# Side-chain changes in a minibinder against NirD

The target is NirD, the small subunit of nitrite reductase, from Alteromonadales.

Target sequence: MTTLAYADEQLSTATQSQRWVDICRQDQLIEDTGVAALLENGKQVAIFQLALKAQQIYAVSNFDPIGQANVLYRGIVGCVNSEPVVASPLFKQPFSLIDGRCVTDESISISVYPTRINDGKVQLLISD

Its site consists of a strand with backbone available for pairing, a mostly hydrophobic patch beside it, and neighbouring loops and short helices. The binder is a 94-residue miniprotein.

Starting sequence: MKLTEEQLQEILDRVDEELEDEGYDLSDYDEDNVSISDEFENNSVPLLSIEISDDLFVDVWPARIIKGGKVKLEFFMTIRDENKHILKEVNLNQ

This is the structural model for those sequences.
Amino acid sequence: MTTLAYADEQLSTATQSQRWVDICRQDQLIEDTGVAALLENGKQVAIFQLALKAQQIYAVSNFDPIGQANVLYRGIVGCVNSEPVVASPLFKQPFSLIDGRCVTDESISISVYPTRINDGKVQLLISD
Amino acid sequence: MKLTEEQLQEILDRVDEELEDEGYDLSDYDEDNVSISDEFENNSVPLLSIEISDDLFVDVWPARIIKGGKVKLEFFMTIRDENKHILKEVNLNQ
């Protein structure tokens, strides 16, 4: 529990503090079906637990910048070339759950939130 | 999952209120213009859809929303055009 934790924390050290926030219990997630969370900072996040990725949990912005709506929690999850994606329910553009890029248009991306399980709870890493 | 008749009526009442507030004519929405789905537990299938006109539609979506560490089921109404562009979105539980 030493060196690897510091490597993970370098993401936002320049300008903002980051903290792990409790979102829900892991057993409240529904496999391959997204849930939405409204964060205290006003941002909406879509959270997915993917069966095909050994129940790994992913979190991205709920806002679809192509469709201009908070709808990504309703998206269909899957994989493109083994990369986990969510396809927008509006226009079907796939967004990477790893880095947030639109797979079919690299000029477009969405925010991605690191996730972890701590004592049975899903946590997201949030910037203030 | 299935909504009770009372729960469904409450949703429909809220849709009517929001459409009236937006100034839409509700005289044409009846069984012929409304579809209701028993499969709405899938986030990608609306609970109901209403055709207001050839180019204007209303959908009600289930949304599993995390509030206070708990997942709650709420319903959103969207007004969209025939090309699926969302013109308005309203949380029916607020």

Structures and outcomes alike are computed predictions, with nothing measured in a lab.

In the starting design, Arg64 and Ile66 on the binder's third strand pair backbone to backbone with target Ala36. Binder Asn43, Trp61 and Ala63 gather around target Tyr73 and Arg74, while binder His85 and Ile86 reach target Phe91 and Leu90. Each variant is made from, and compared with, the baseline, meaning the best design so far.

## Ile66→Val

Binder Ile66, on the third strand, lies against target Ile23, Cys24, Val35 and Ala37. Shortening it to valine is predicted to improve binding, and this variant becomes the baseline.

Valine keeps the contacts with target Ile23 and Ala37 and the pairing with Ala36. Elsewhere, binder Asn42 meets target Thr33, binder Val71 meets target Cys24, and binder Ser44 hydrogen-bonds to the backbone of target Arg74. A smaller side chain that is still β-branched, and so suited to a strand, may let the binder settle closer.

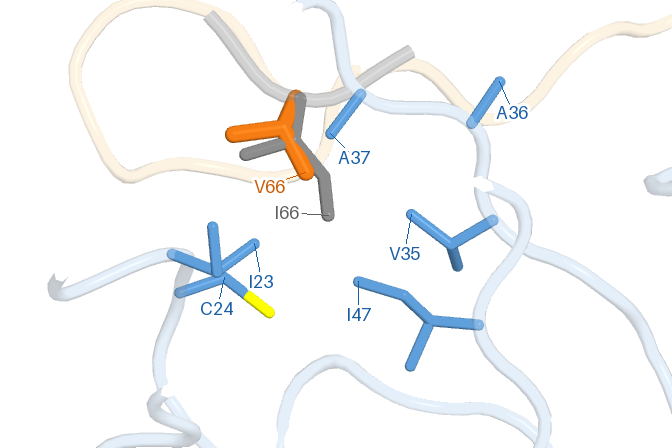
Ile66→Val, with the old side chain in gray, the new one in orange, and target residues including Ile23, Cys24, Val35 and Ala37 in blue. The close-ups each come from a single predicted structure, whose polar contacts are dashed; the discussion ignores those that don't recur across predictions.

## Glu41→Lys + Arg64→Lys

Lysine replaces binder Glu41, a loop residue grazing target Thr33, and binder Arg64, which lies across target Ile30, Thr33 and Val35. The variant ranks far worse and is dropped.

No reliable arrangement of the complex emerges, so contacts cannot explain the loss. Lysine preserves arginine's charge but lacks its flat guanidinium group, while position 41 reverses charge. Either change could be responsible.

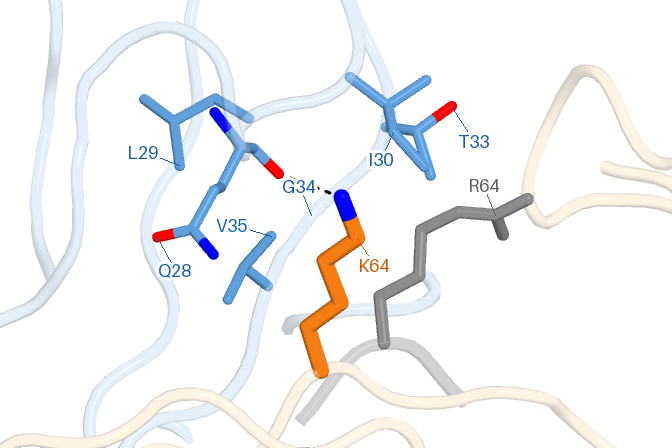
Arg64→Lys, with target Ile30, Thr33, Gly34 and Val35.

## Val71→Ser

On the binder's fourth strand, Val71 rests against target Cys24, Gln28 and Val35. Serine here is predicted to impair binding severely, so valine stays.

Serine only brushes target Gln28, and the binder shifts. Backbone hydrogen bonds form to target Tyr73 and Leu38, but binder Ser44 loses its bond to target Arg74. A small polar side chain probably leaves the hydrophobic patch poorly covered.

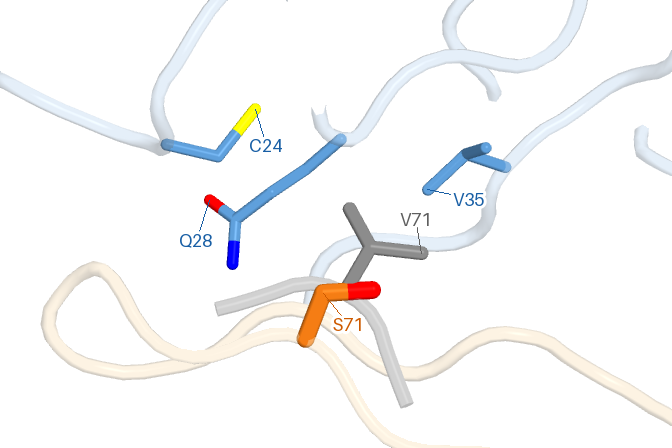
Val71→Ser beside target Cys24, Gln28 and Val35.

## Gly69→Leu

Binder Gly69 sits in a loop, skimming target Ile23, Cys24, Arg25 and Gln28. With leucine in its place, the design ranks about the same, and the baseline stands.

Leucine contacts target Asp22 and Ile23, while the hydrogen bond from binder Ser44 disappears. The added surface may be offset by that loss or by giving up glycine's backbone freedom.

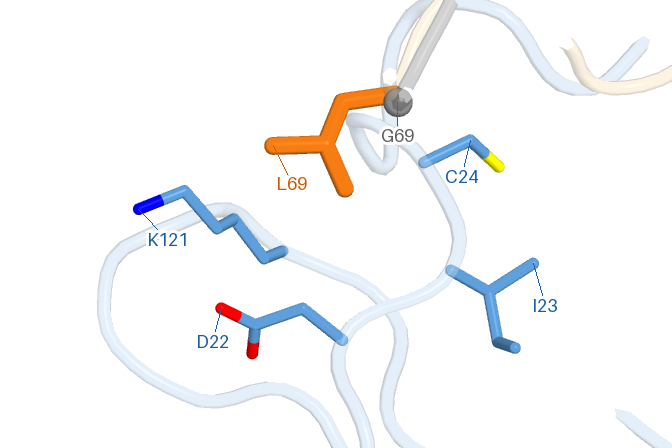
Gly69→Leu near target Asp22, Ile23, Cys24 and Lys121.

## Val66→Leu + Ile86→Tyr

Binder Val66, in contact with target Ile23 and Ala37, becomes leucine, and binder Ile86, a loop residue against target Leu90, becomes tyrosine. This variant is expected to be a much weaker binder, and neither change is kept.

The binder cannot be placed with confidence, leaving no contacts to interpret. Both changes enlarge a side chain and remove its β-branch, so crowding at either position is plausible.

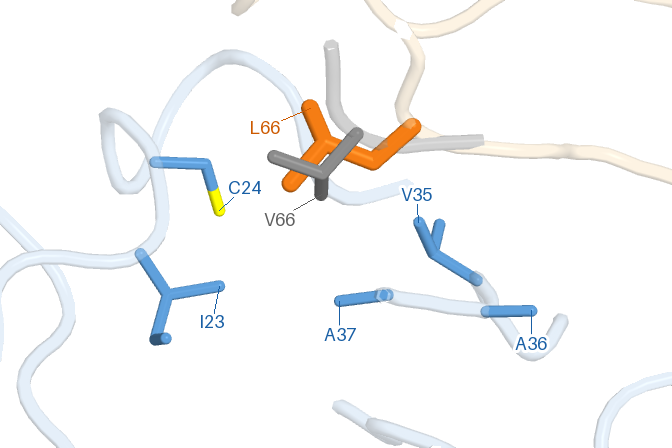
Val66→Leu, with target Ile23, Cys24, Val35, Ala36 and Ala37.

## Ile65→Val

This change trims binder Ile65, a third-strand residue in faint contact with target Ala36. Predicted binding is essentially unchanged, and isoleucine is retained.

Valine makes the same faint contact. Side chains alternate faces along a strand, so position 65 probably points away from the patch its neighbours cover.

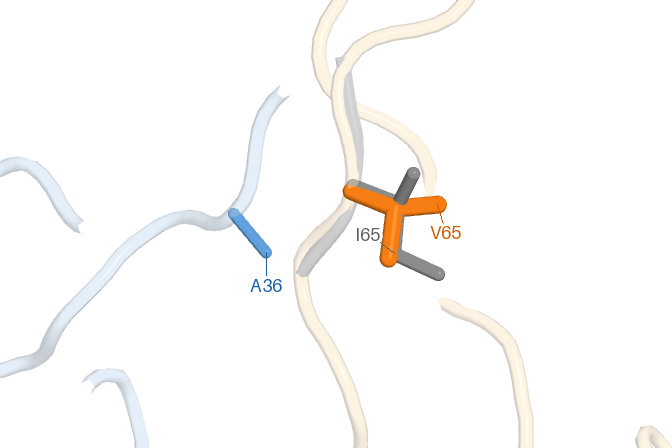
Ile65→Val next to target Ala36.

## Leu47→Val + Arg64→Tyr

Valine replaces binder Leu47, a second-strand residue with no consistent target contact, and tyrosine replaces binder Arg64 over target Ile30, Thr33 and Val35. The variant ranks better, and both changes enter the baseline.

Tyrosine touches the same three residues and preserves the pairing with target Ala36, while binder Val47 stays off the interface. An aromatic ring may suit this largely nonpolar surface, or valine may steady the binder's own sheet. The contacts do not distinguish these explanations.

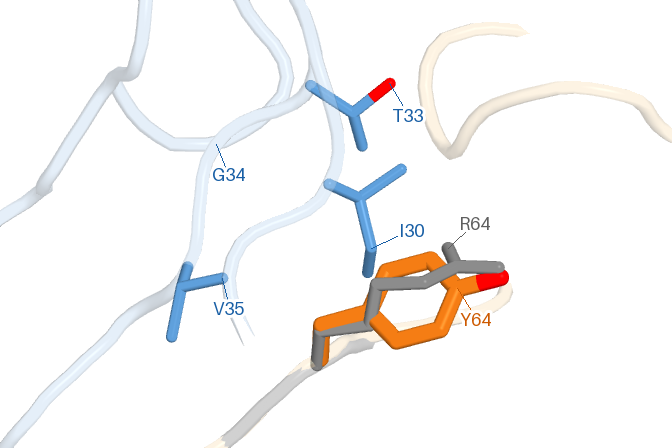
Arg64→Tyr over target Ile30, Thr33, Gly34 and Val35.

## Thr78→Tyr

Binder Thr78, on the fourth strand, makes no lasting contact with the target. Tyrosine there is predicted to impair binding and is not adopted.

The longer side chain hydrogen-bonds to target Tyr73, and binder Ile86 reaches target Ala69. However, binder Asn43 and Ser44 lose their hydrogen bonds to the backbone of target Gly34, Tyr73 and Arg74. The new bond seems to come at the expense of a more useful network nearby.

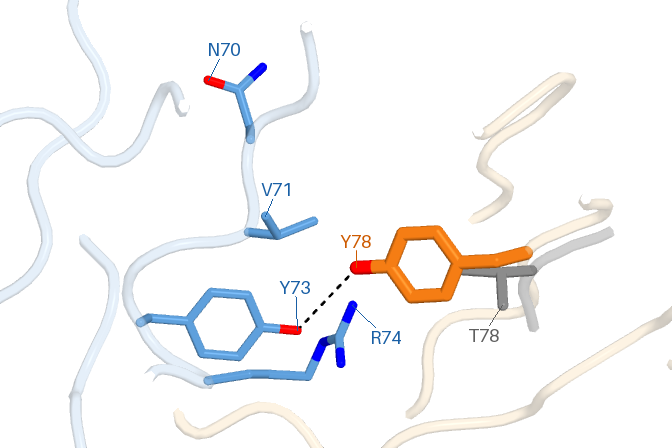
Thr78→Tyr, with target Asn70, Val71, Tyr73 and Arg74.

## Tyr64→Arg + Val71→Met

Binder Tyr64, covering target Ile30, Thr33 and Val35, returns to arginine, while binder Val71, against target Cys24, Gln28 and Val35, becomes methionine. The pair ranks worse, leaving the baseline as it is.

Methionine keeps valine's partners, but arginine misses target Thr33. Binder residues 65 to 67 gain contacts with target Leu38, and binder Ser44 loses its hydrogen bond. The longer methionine may tilt the interface, although its effect is not separated from arginine's.

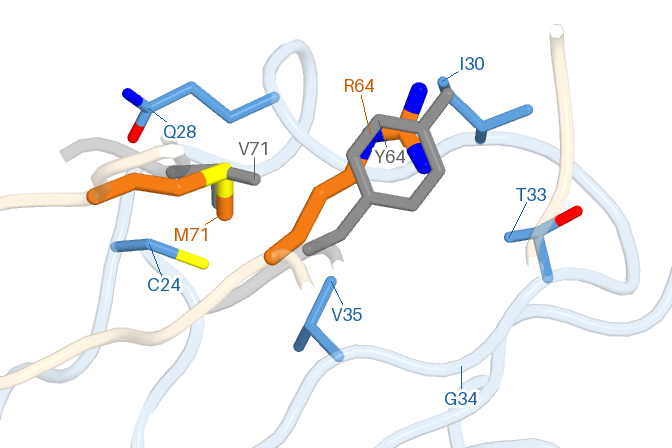
Tyr64→Arg + Val71→Met, with target Cys24, Gln28, Ile30, Thr33 and Val35.

## Ala63→Gly + Asn83→Glu

Glycine removes the methyl group that binder Ala63 presents to target Tyr73, and glutamate replaces binder Asn83, a loop residue just touching target Phe91. The result is expected to be a weaker binder and is set aside.

Glycine hardly reaches target Tyr73, and glutamate finds no regular partner. Binder Val66 gains target Cys24, but binder Asn42 leaves target Thr33 and binder Asn43 loses its hydrogen bonds to the target backbone. Glycine may loosen the third strand and the adjacent loop, though the added charge could also contribute.

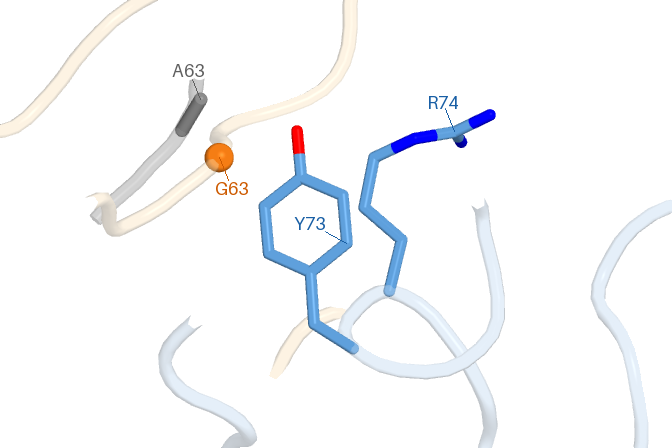
Ala63→Gly beside target Tyr73 and Arg74.

## Glu41→Ile + Tyr64→Arg

Isoleucine takes the place of binder Glu41, at the fringe of target Thr33, and arginine that of binder Tyr64, on target Ile30, Thr33 and Val35. The variant ranks level with the baseline, which is retained.

Both positions keep their contacts. Unless the two changes cancel, position 41 does not need its negative charge, and arginine serves about as well as tyrosine at 64. That cautions against crediting tyrosine alone for the earlier gain.

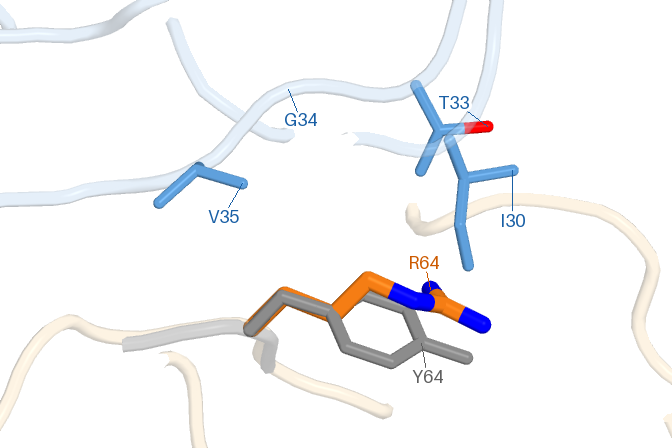
Tyr64→Arg against target Ile30, Thr33, Gly34 and Val35.

## Asn43→Glu + Tyr64→Leu

Binder Asn43, in a loop, touches target Thr33 and Arg74 and hydrogen-bonds to the backbone of target Gly34 and Tyr73. It becomes glutamate, while leucine replaces binder Tyr64 on target Ile30, Thr33 and Val35. Together the changes are predicted to impair binding, and both are dropped.

Glutamate keeps the bond to target Gly34 and touches Tyr73 without bonding to it. Binder Leu64 and Asn42 fall short of target Thr33. Unlike asparagine, a charged glutamate side chain cannot donate a hydrogen bond, which may explain part of the loss, as may leucine's shorter reach.

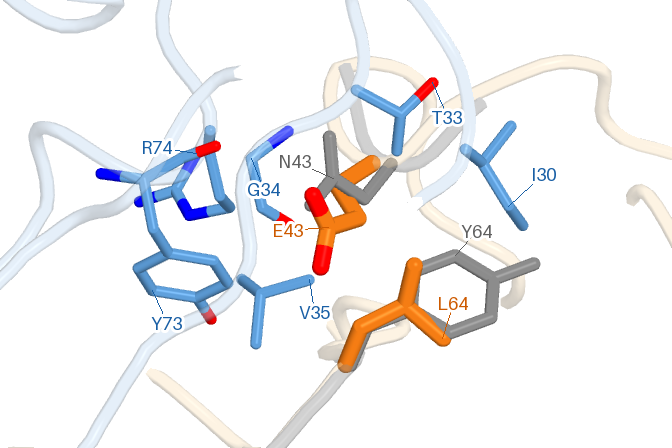
Asn43→Glu + Tyr64→Leu, with target Ile30, Thr33, Gly34, Val35, Tyr73 and Arg74.

## Val66→Glu

Binder Val66 fits against target Ile23 and Ala37 and pairs with Ala36. With glutamate there, the design ranks far worse, so valine remains.

There is no dependable model of this complex. The likely difficulty is that a carboxylate would have to shed its water to sit among nonpolar side chains that offer nothing in return.

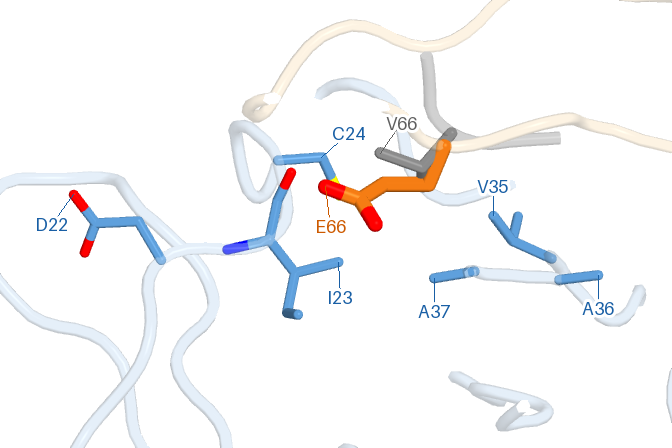
Val66→Glu laid onto the baseline's pose, with target Asp22, Ile23, Cys24, Val35 and Ala37.

## Trp61→Tyr + Tyr64→Arg

On the third strand, binder Trp61 lies against target Arg74 and becomes tyrosine. Binder Tyr64, over target Ile30, Thr33 and Val35, becomes arginine. Binding is predicted to stay about the same, and the baseline holds.

The contacts are preserved at both positions. A smaller aromatic ring appears sufficient against target Arg74, and arginine again looks like a workable alternative at 64.

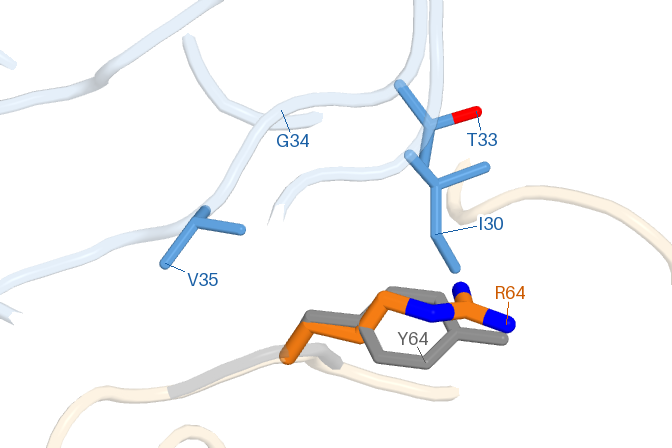
Tyr64→Arg, with target Ile30, Thr33, Gly34 and Val35 alongside.

## Tyr64→Asp

Here the only change is to binder Tyr64, whose ring spans target Ile30, Thr33 and Val35. The aspartate variant is expected to be a far weaker binder and is discarded.

Backbone pairing with target Ala36 survives, but the side chain reaches only Val35. Aspartate is probably too short to cover the patch, and it holds a charge close to nonpolar surface. Arginine, by contrast, carries its charge at the end of a long hydrocarbon stem.

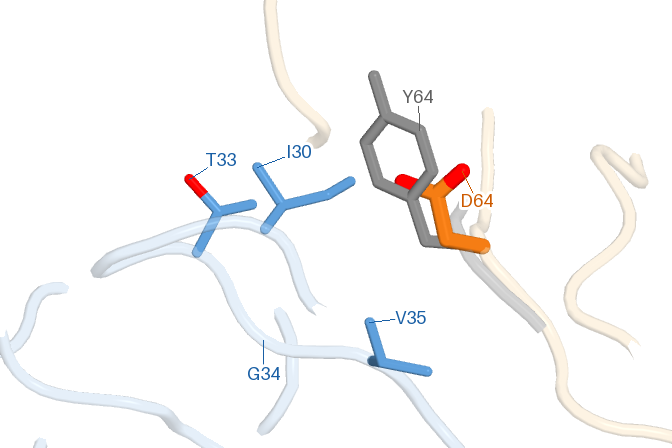
Tyr64→Asp near target Ile30, Thr33, Gly34 and Val35.

## Lys70→Met + Phe76→Val

Both changes fall on the binder's fourth strand, where Lys70 grazes target Gln28 and Phe76 grazes target Tyr73. The pair is predicted to improve binding and is carried into the baseline.

Methionine makes fuller contact with target Gln28, while valine remains at the margin of target Tyr73. A flexible, uncharged side chain may extend the interface at 70, but valine could also help the binder's sheet, so neither change can take sole credit.

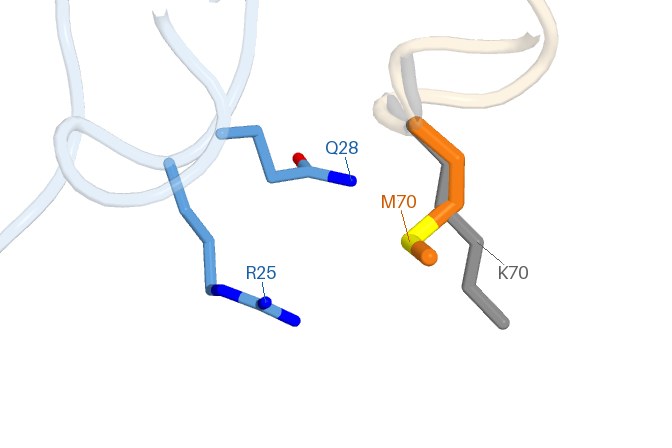
Lys70→Met beside target Arg25 and Gln28.

## Asn43→Ala + Glu89→Lys

Alanine replaces binder Asn43, which touches target Thr33 and Arg74 and bridges the backbone of target Gly34 and Tyr73. Lysine replaces binder Glu89, a fifth-strand residue brushing target Asn70. This variant ranks much worse and is not kept.

The binder moves, and alanine retains only the contact with target Arg74. Lysine gains a hydrogen bond to the backbone of target Asn70. Loss of the asparagine bridge is a likely cause, in line with the other variants that break it, though the charge reversal cannot be excluded.

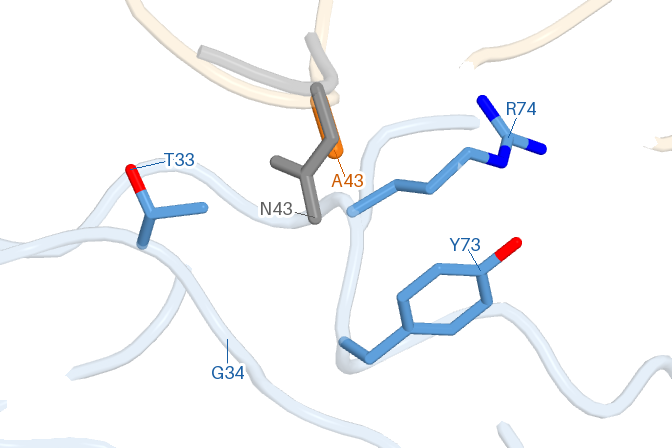
Asn43→Ala, with target Thr33, Gly34, Tyr73 and Arg74.

## Ser44→Thr

Binder Ser44, in a loop, hydrogen-bonds to the backbone of target Arg74. With threonine, the design is expected to be a stronger binder and becomes the baseline.

Threonine lacks that bond and only lightly touches target Arg74, Gly75 and Ile76, and binder Asn43 loses contact with target Thr33. These contacts do not explain the gain. Perhaps the β-branch restrains the loop in a useful shape.

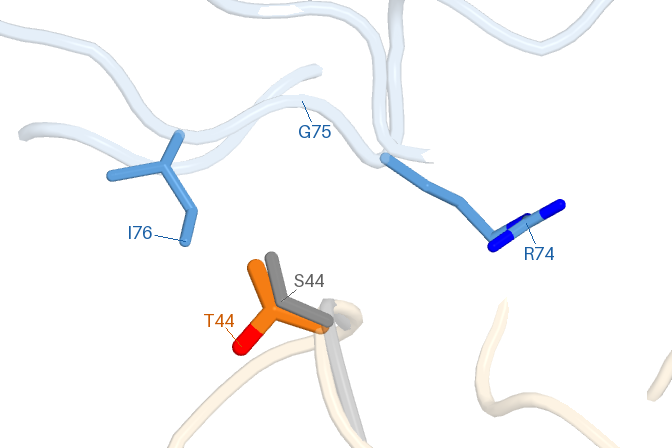
Ser44→Thr near target Arg74, Gly75 and Ile76.

## The resulting design

The best design carries Ser44→Thr + Leu47→Val + Arg64→Tyr + Ile66→Val + Lys70→Met + Phe76→Val. It ranks far better than the start, and its interface is predicted with confidence.

Final sequence: MKLTEEQLQEILDRVDEELEDEGYDLSDYDEDNVSISDEFENNTVPVLSIEISDDLFVDVWPAYIVKGGMVKLEFVMTIRDENKHILKEVNLNQ

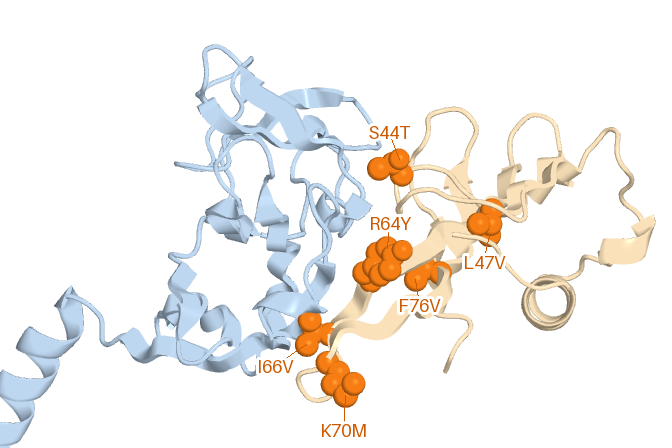
The whole final complex, with the target in pale blue, the binder in pale orange, and side chains that differ from the start as orange spheres.

## What this target wants from a binder

The predictions favor a strand that pairs with target Ala36 through binder positions 64 and 66 and covers the neighbouring hydrophobic patch. Position 64 suits a long side chain with a flat end, tyrosine or arginine, across target Ile30, Thr33 and Val35. Compact, nonpolar valine fares best at 66 and 71.

They also favor binder Asn43 bridging the backbone of target Gly34 and Tyr73, with threonine beside it at 44. An aromatic ring at 61 meets target Arg74, and alanine at 63 meets target Tyr73. The binder loop from 84 to 86 covers target Ala69, Leu90 and Phe91, although binder Lys84 sits near the like charge of target Lys92, with untested effect.

The clearest things to avoid are acidic residues at 64 or 66, a small polar residue at 71, and added bulk that disturbs the Asn43 hydrogen bonds, as tyrosine at 78 appears to. Larger side chains at 66 or 71 and glycine at 63 also look unfavorable, though most of that evidence comes from paired changes.